# Nanobody design against the macrophage colony-stimulating factor 1 receptor

The target is an Ig-like C2-type domain of the human macrophage colony-stimulating factor 1 receptor.

Target sequence: AYLNLSSEQNLIQEVTVGEGLNLKVMVEAYPGLQGFNWTYLGPFSDHQPEPKLANATTKDTYRHTFTLSLPRLKPSEAGRYSFLARNPGGWRALTFELTLR

Starting nanobody, numbered sequentially along the chain: QVQLVESGGGLVQPGGSLRLSCAASGFISDFDLIAWFRQAPGKEREGVSWLITANGTTTYVDSVKDRFTISRHNANNTVYLQMNMLKPEDTAIYYCAAMNLRPGSTSREEADYWGQGTQVTVSS

Computed backbone of the complex, before any changes:
């Protein structure tokens, strides 16, 4: 069993209010995922943002890309975001931090 | 320093129920994630359930979904795992763990704090 999470993006990013932003995680998994989710960890809002578009696209059977979209960043949407995933090979998270410019 | 202490394990017949407790010496809200793990004899430790403190979201592995419930009681700074309809394959040492999710990759064995574990045995 195998589970690896990565991103081509910088995990810590300076961002500007009003800009569109996509966070992308590449997943290599065998067997396939049993579950996954995106979570906002704060600190700038106590409420989770409204559900964000999260797409899975597959290059082959064992590789997927998941995307969280923030089409017009609000100040309350800065902070940390984590993608969590699991399969029989384990549990992993990949965490991004968005800092305001 | 945070200390985590599990309790509530024991011997139970198949179909029975147990409630595990994880008492923390620090504030549970100071962590991003509180989780229960288990390790059966001869197997690697596996995550069972976790709770994200920011929003209260709970997640379970498929093998325990609809049978186990993780919950948090802020007044006594305790996390629980209610285990119903127990099966012999649920026999394991159960561990409470707490972690923060920092920028970067995190895996199940990178928890910041672990409890000592509590034995759950489901007799055949």
């Amino acid at each position: 069993a195998y589970l690896n999470l990565s991103s081509e993006q910088n995990l810590i990013q300076e961002v500007t209010v009003g800009e569109g932003l996509n966070l992308k995680v590449m997943v290599e998994a065998y067997p396939g995922l049993q579950g996954f989710n995106w979570t906002y960890l704060g600190p700038f809002s106590d409420h989770q943002p409204e559900p964000k578009l999260a797409n899975a696209t597959t290059k082959d059977t064992y590789r997927h890309t998941f995307t969280l979209s923030l089409p017009r960043l609000k100040p309350s949407e800065a902070g940390r975001y984590s993608f969590l995933a699991r399969n029989p090979g384990g549990w992993r998270a990949l965490t991004f931090e968005l800092t305001l410019r | 320093q945070v200390q985590l202490v599990e309790s509530g394990g024991g011997l139970v017949q198949p179909g029975g129920s147990l409630r595990l407790s994880c008492a923390a010496s620090g504030f549970i809200s100071d962590f991003d994630l509180i989780a229960w793990f288990r390790q059966a004899p001869g197997k690697e430790r596996e995550g069972v359930s976790w709770l994200i403190t920011a929003n209260g979201t709970t997640t379970y592995v498929d093998s325990v979904k609809d049978r186990f419930t993780i919950s948090r009681h802020n007044a006594n700074n305790t996390v629980y795992l209610q285990m119903n309809m127990l099966k012999p394959e649920d026999t394991a040492i159960y561990y409470c763990a707490a972690m923060n999710l920092r920028p970067g990759s995190t895996s199940r064995e990178e928890a910041d704090y672990w409890g000592q574990g509590t034995q759950v045995t489901v007799s055949s």

All structures and binding changes here are computed predictions, not measurements.

## CDR1 and the neighbouring loops

Problem: Relative to the starting nanobody, would Asp32Tyr + Ser107Trp be expected to raise or lower binding?

Solution: Lower it, most likely. In CDR1, Asp32 forms a salt bridge with target Arg80, whereas uncharged Tyr32 finds no lasting partner. In CDR3, Trp107 rests against target Arg92 as serine does. The lost charge pair is a plausible cause, but the pose also shifts and neither swap is tested alone.

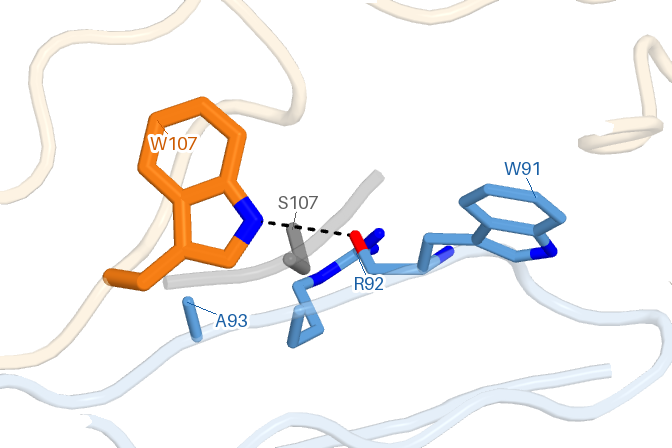
Ser107Trp near target Trp91, Arg92 and Ala93, with the old binder laid onto the new pose, the old side chain gray, the new one orange and target residues blue. Throughout, dashed lines are the polar contacts of just the one model drawn; the discussion ignores those that don't recur across predictions.

Problem: If Thr57Ile were adopted, would it be worth keeping for binding?

Solution: Not especially; predicted binding barely changes. Neither side chain at this CDR2 position keeps in contact with the target, so the extra hydrophobic surface probably has nothing to cover.

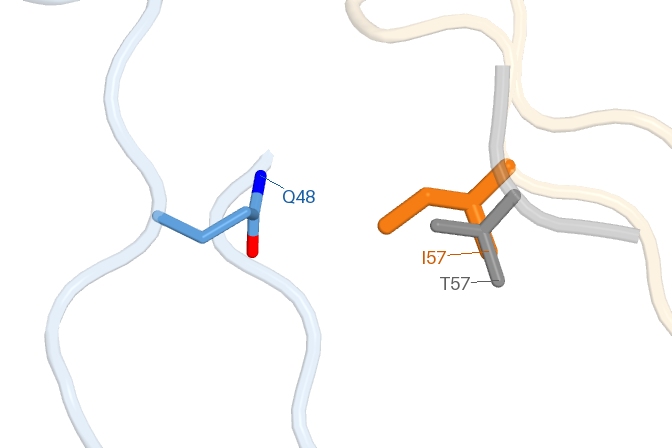
Thr57Ile, shown with target Gln48.

Problem: Predict the consequence of Asp32Glu for target engagement.

Solution: Probably much weaker engagement. Asp32 pairs with target Arg80, but the mutant cannot be placed reliably on the target, so its contacts are unknown. Glutamate keeps the charge and adds one methylene group, which suggests that side-chain length matters here.

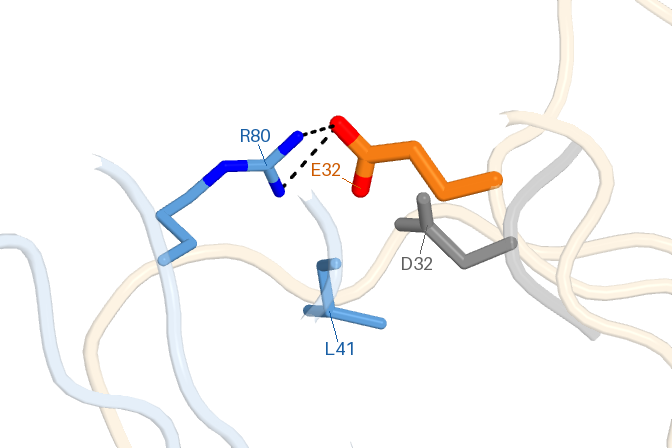
Asp32Glu, shown with target Leu41 and Arg80.

## CDR2 and CDR3 against the target's strands

Problem: Would Trp50Tyr + Thr106Glu be expected to raise or lower binding?

Solution: Neither; binding likely stays about the same. In CDR2, Tyr50 preserves tryptophan's aromatic contact with target Trp91 and also reaches target Leu84. In CDR3, Glu106 loses threonine's backbone hydrogen bond to target Ala93 and only grazes that strand. Binder Pro103 gains contacts while binder Ser107 leaves target Arg92, so gains and losses may cancel.

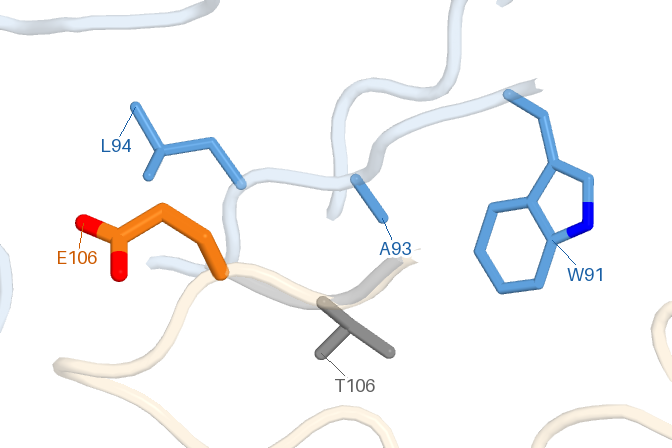
Thr106Glu beside target Trp91, Ala93 and Leu94.

Problem: Is Thr106Trp worth adopting for the sake of binding?

Solution: Not particularly; modelled binding hardly moves. Like threonine, Trp106 makes a backbone-to-backbone hydrogen bond with target Ala93. That bond uses no side-chain atoms, which may explain why a much larger residue makes so little difference.

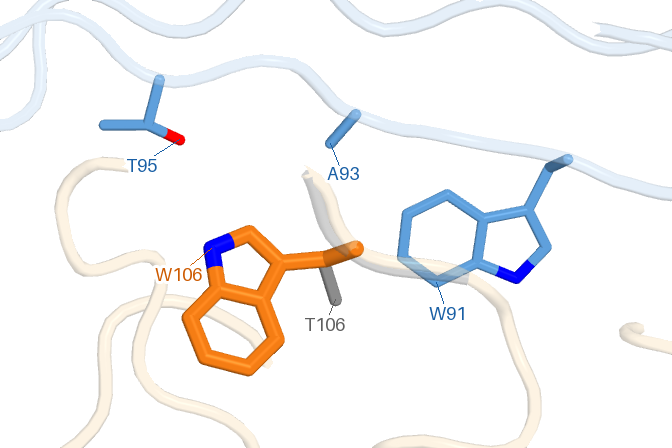
Thr106Trp beside target Trp91, Ala93 and Thr95.

Problem: Predict what Ala54Val + Ser105Ile does to target engagement.

Solution: Probably stronger engagement, and this mutant replaces the starting design as the current lead. In CDR2, Ala54 only brushes target Tyr40 and Leu41, while Val54 settles against Leu41. In CDR3, Ser105 skims target Ala93 and Leu94, while Ile105 packs against Leu94. Each swap brings a branched hydrophobic side chain to a target leucine, plausibly burying more nonpolar surface, though their contributions cannot be separated.

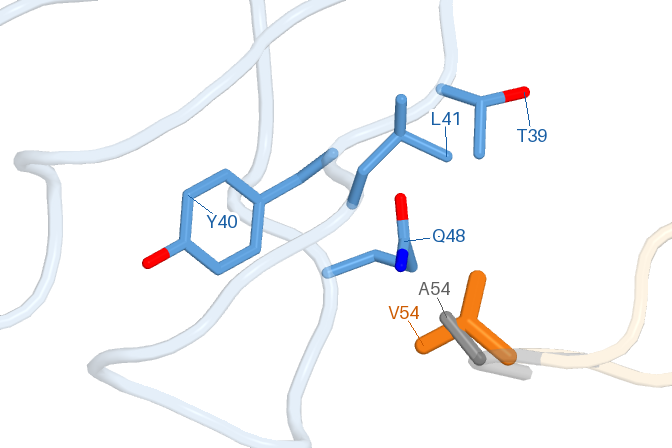
Ala54Val among target Thr39, Tyr40, Leu41 and Gln48.

Problem: Relative to the current lead, should Asn55Thr + Leu101Thr raise or lower binding?

Solution: Lower it sharply, according to the prediction. Binder position 55 in CDR2 makes only glancing contacts before and after. In CDR3, Thr101 retains leucine's contact with target Leu41 and its backbone hydrogen bond to target Arg80. However, the pose shifts: binder Leu33 and Met99 come away from target Trp91, and binder Thr59 from target Arg86. A smaller, more polar residue at 101 may seat the loops less well, although Thr55 could share the blame.

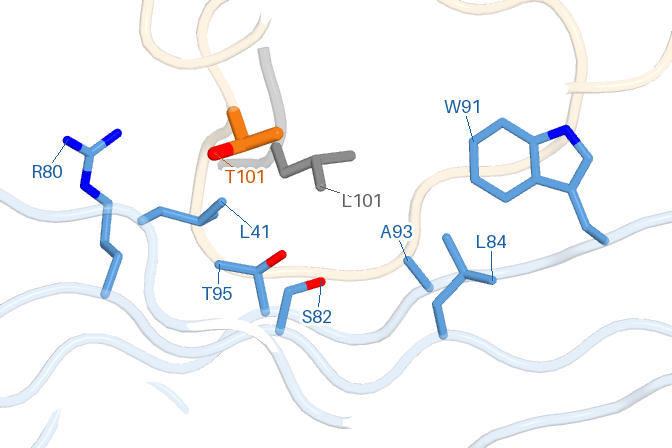
Leu101Thr with nearby target residues, including Leu41, Arg80, Leu84 and Trp91.

## Around target Arg80, Trp91 and Arg92

Problem: If Asp32Glu + Ser107Ile were adopted, would it be worth keeping?

Solution: No, predicted binding declines steeply. Glu32 keeps aspartate's contacts with target Leu41 and Arg80, salt bridge included, and Ile107 still lies against target Arg92. Binder Met99 loses touch with target Trp91, but the contacts hardly explain so large a drop. Asp32Glu is the likelier cause, given its effect alone on the starting design.

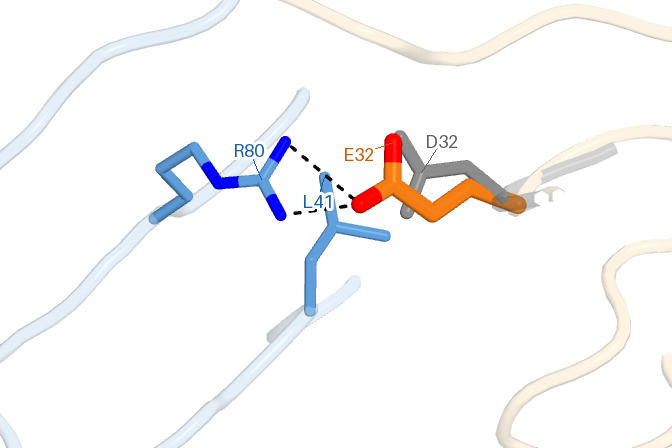
Asp32Glu beside target Leu41 and Arg80.

Problem: Predict the consequence of Arg108Gln for target engagement.

Solution: Engagement is predicted to strengthen, and this mutant becomes the current lead. In CDR3, Arg108 makes only faint contact with target Trp91. Gln108 fits against target Gly90 and Trp91 and hydrogen-bonds to the Trp91 backbone through both its own backbone and its side chain. Binder Ser107 also gains a hydrogen bond to target Arg92. The shorter, neutral amide seems to let the loop lie closer along this strand, and may ease repulsion from the target's arginines.

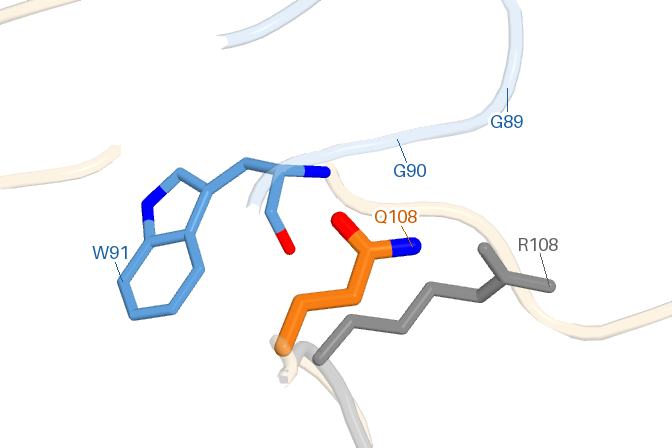
Arg108Gln beside target Gly89, Gly90 and Trp91.

Problem: Would Asn55Ser + Ser107Gln be expected to raise or lower binding relative to the current lead?

Solution: Neither; computed binding is about level. Ser55 rests on target Gln48, which asparagine only brushes, and Gln107 keeps serine's hydrogen bond to target Arg92 while adding some packing. Binder Ile52 also reaches target Leu84. The contacts do not reveal why these additions bring no benefit.

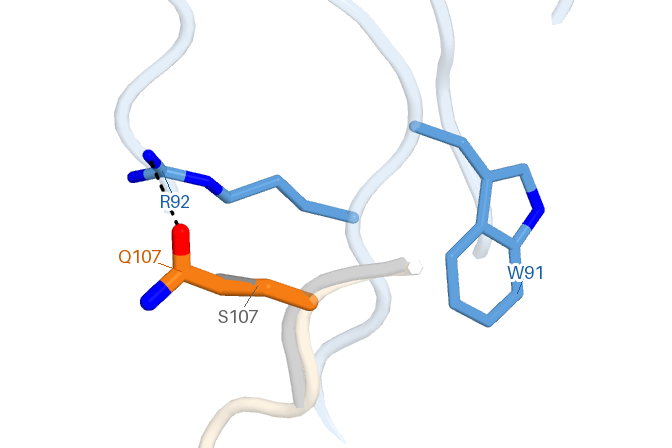
Ser107Gln beside target Trp91 and Arg92.

Problem: Would Asp32Asn + Gly104Ile be worth keeping for binding purposes?

Solution: No, binding is expected to decline. Asn32 still touches target Leu41 but lacks aspartate's salt bridge to target Arg80. In CDR3, Ile104 preserves glycine's backbone hydrogen bond with target Thr95. Asparagine is close to aspartate in size, so the missing charge is a reasonable explanation, though replacing a flexible glycine may carry its own cost.

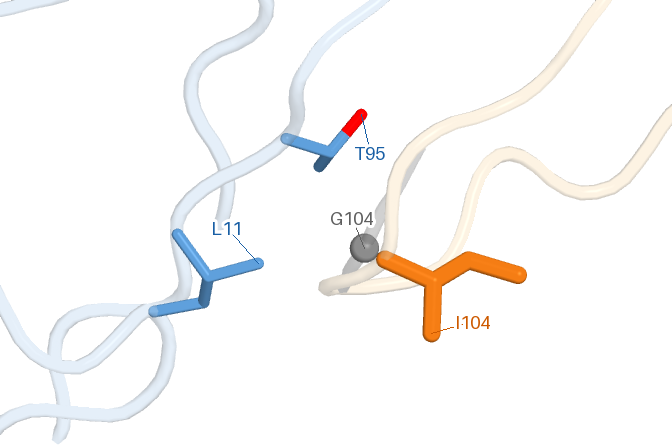
Gly104Ile beside target Leu11 and Thr95.

## Along CDR3

Problem: Predict how Leu101Asp + Thr106Ser affects target engagement.

Solution: Probably far weaker engagement. In the current lead, Leu101 lies against target Leu41 and makes a backbone hydrogen bond to target Arg80, while Thr106 bonds to the backbone of target Ala93. The mutant has no dependable bound arrangement to compare. Since position 106 tolerates other swaps, the likelier fault is placing a charged aspartate against a nonpolar patch.

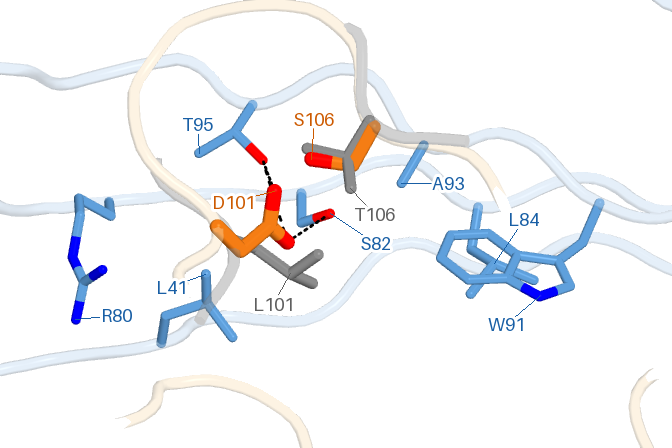
Leu101Asp + Thr106Ser with target residues including Leu41, Arg80, Trp91 and Ala93.

Problem: Should Glu110Asp raise or lower binding?

Solution: Neither; it likely leaves binding unchanged. This CDR3 position has no persistent target contact with either acid, so shortening it appears to cost nothing.

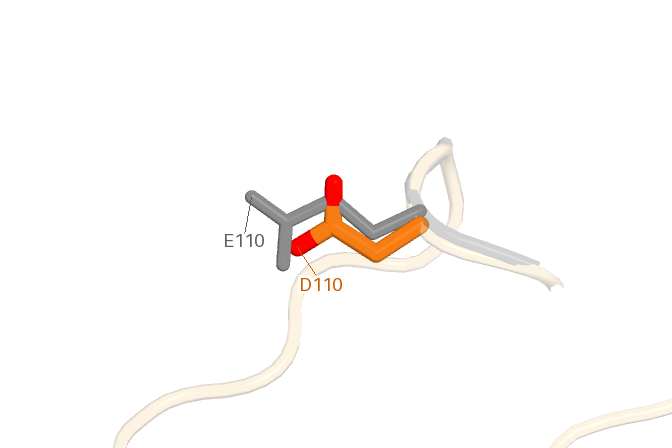
Glu110Asp, with no target residue near enough to be drawn.

Problem: If Gly104Lys + Thr106Asp were adopted, would it earn its place?

Solution: No, modelled binding falls. Both positions keep their backbone hydrogen bonds, to target Thr95 and Ala93 respectively. Binder Pro103 gains contact with target Leu11, while binder Ser107 loses its hydrogen bond to target Arg92. These changes do not settle the cause. Both mutants that replace Gly104 fare worse, hinting that the loop prefers glycine, but each carries a second swap.

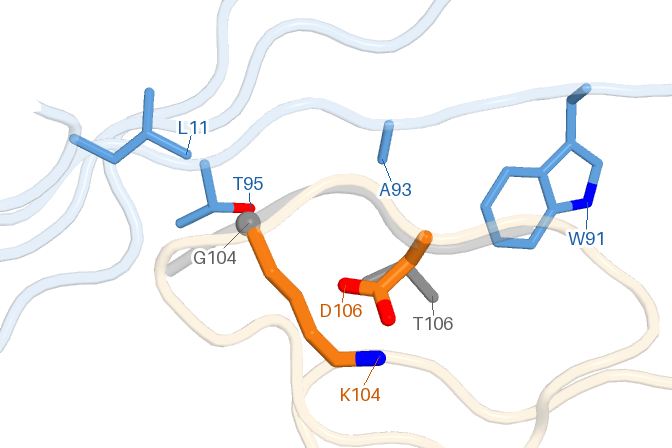
Gly104Lys + Thr106Asp beside target Leu11, Trp91, Ala93 and Thr95.

Problem: Predict the consequence of Ile105Leu + Ser107Arg for target engagement.

Solution: Probably stronger engagement, making this mutant the current lead. Leu105 keeps isoleucine's contact with target Leu94 and extends to target Arg92. Arg107 gives up serine's hydrogen bond and lies against that same arginine, bringing two positive charges close. Arginines can stack despite their charge, and the added packing may outweigh the repulsion, but neither swap can be credited alone.

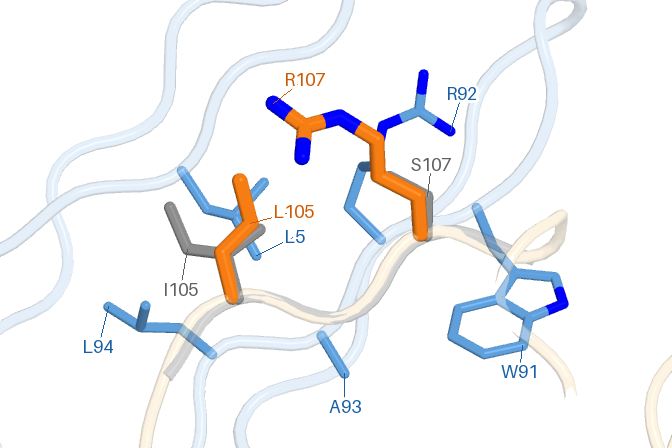
Ile105Leu + Ser107Arg beside target Leu5, Trp91, Arg92, Ala93 and Leu94.

## CDR2 and the adjoining framework

Problem: Relative to the current lead, would Trp50Glu be expected to raise or lower binding?

Solution: Neither; predicted binding stays about the same, and the swap is not kept. Trp50 rests against target Arg86 and Trp91. Glu50 forms a salt bridge with that arginine and both touches and hydrogen-bonds to the tryptophan. Meanwhile, target Arg86 loses its backbone hydrogen bond from binder Tyr60 and its salt bridge with binder Asp62, so it appears simply to trade partners.

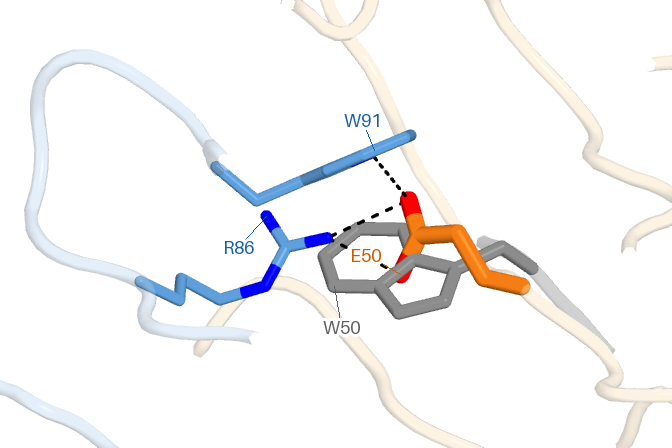
Trp50Glu beside target Arg86 and Trp91.

## The whole interface

The best design carries Ala54Val + Ser105Leu + Ser107Arg + Arg108Gln and is predicted to bind far better than the starting nanobody, with a confidently modelled interface.

Final sequence: QVQLVESGGGLVQPGGSLRLSCAASGFISDFDLIAWFRQAPGKEREGVSWLITVNGTTTYVDSVKDRFTISRHNANNTVYLQMNMLKPEDTAIYYCAAMNLRPGLTRQEEADYWGQGTQVTVSS

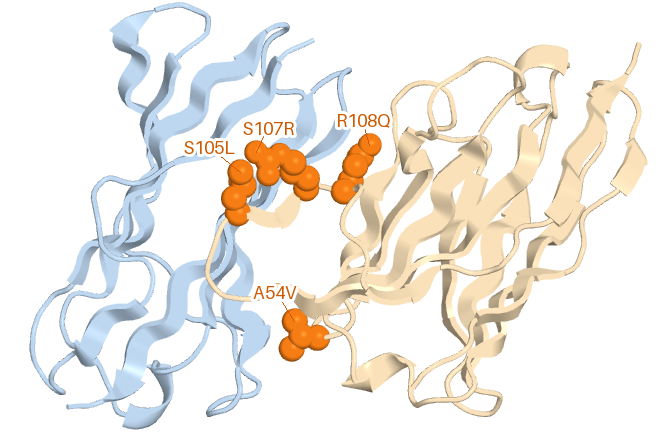
The final complex, with the target pale blue, the binder pale orange and side chains that differ from the start as orange spheres.

The predictions favor a CDR3 that runs along the target strand from Gly90 to Thr95, with binder Gly104, Thr106 and Gln108 hydrogen-bonding to its backbone. Glutamine in place of arginine at 108 is the one gain traced to a single swap. They also favor hydrophobic side chains facing the target's leucines: binder Val54 and Leu101 on Leu41, and binder Leu105 on Leu94. Binder Leu33, Trp50 and Met99 cover target Trp91, while binder Asp32 and Asp62 pair with target Arg80 and Arg86. Arginine at binder position 107 is accommodated, at least alongside Leu105.

Binder positions 50, 57, 106 and 110 each accept a single swap with little predicted effect. The changes to avoid are replacing Asp32, even with glutamate, and, on the less direct evidence of paired swaps, making Leu101 polar or charged, giving Gly104 a bulky side chain, or loosening the packing around target Trp91.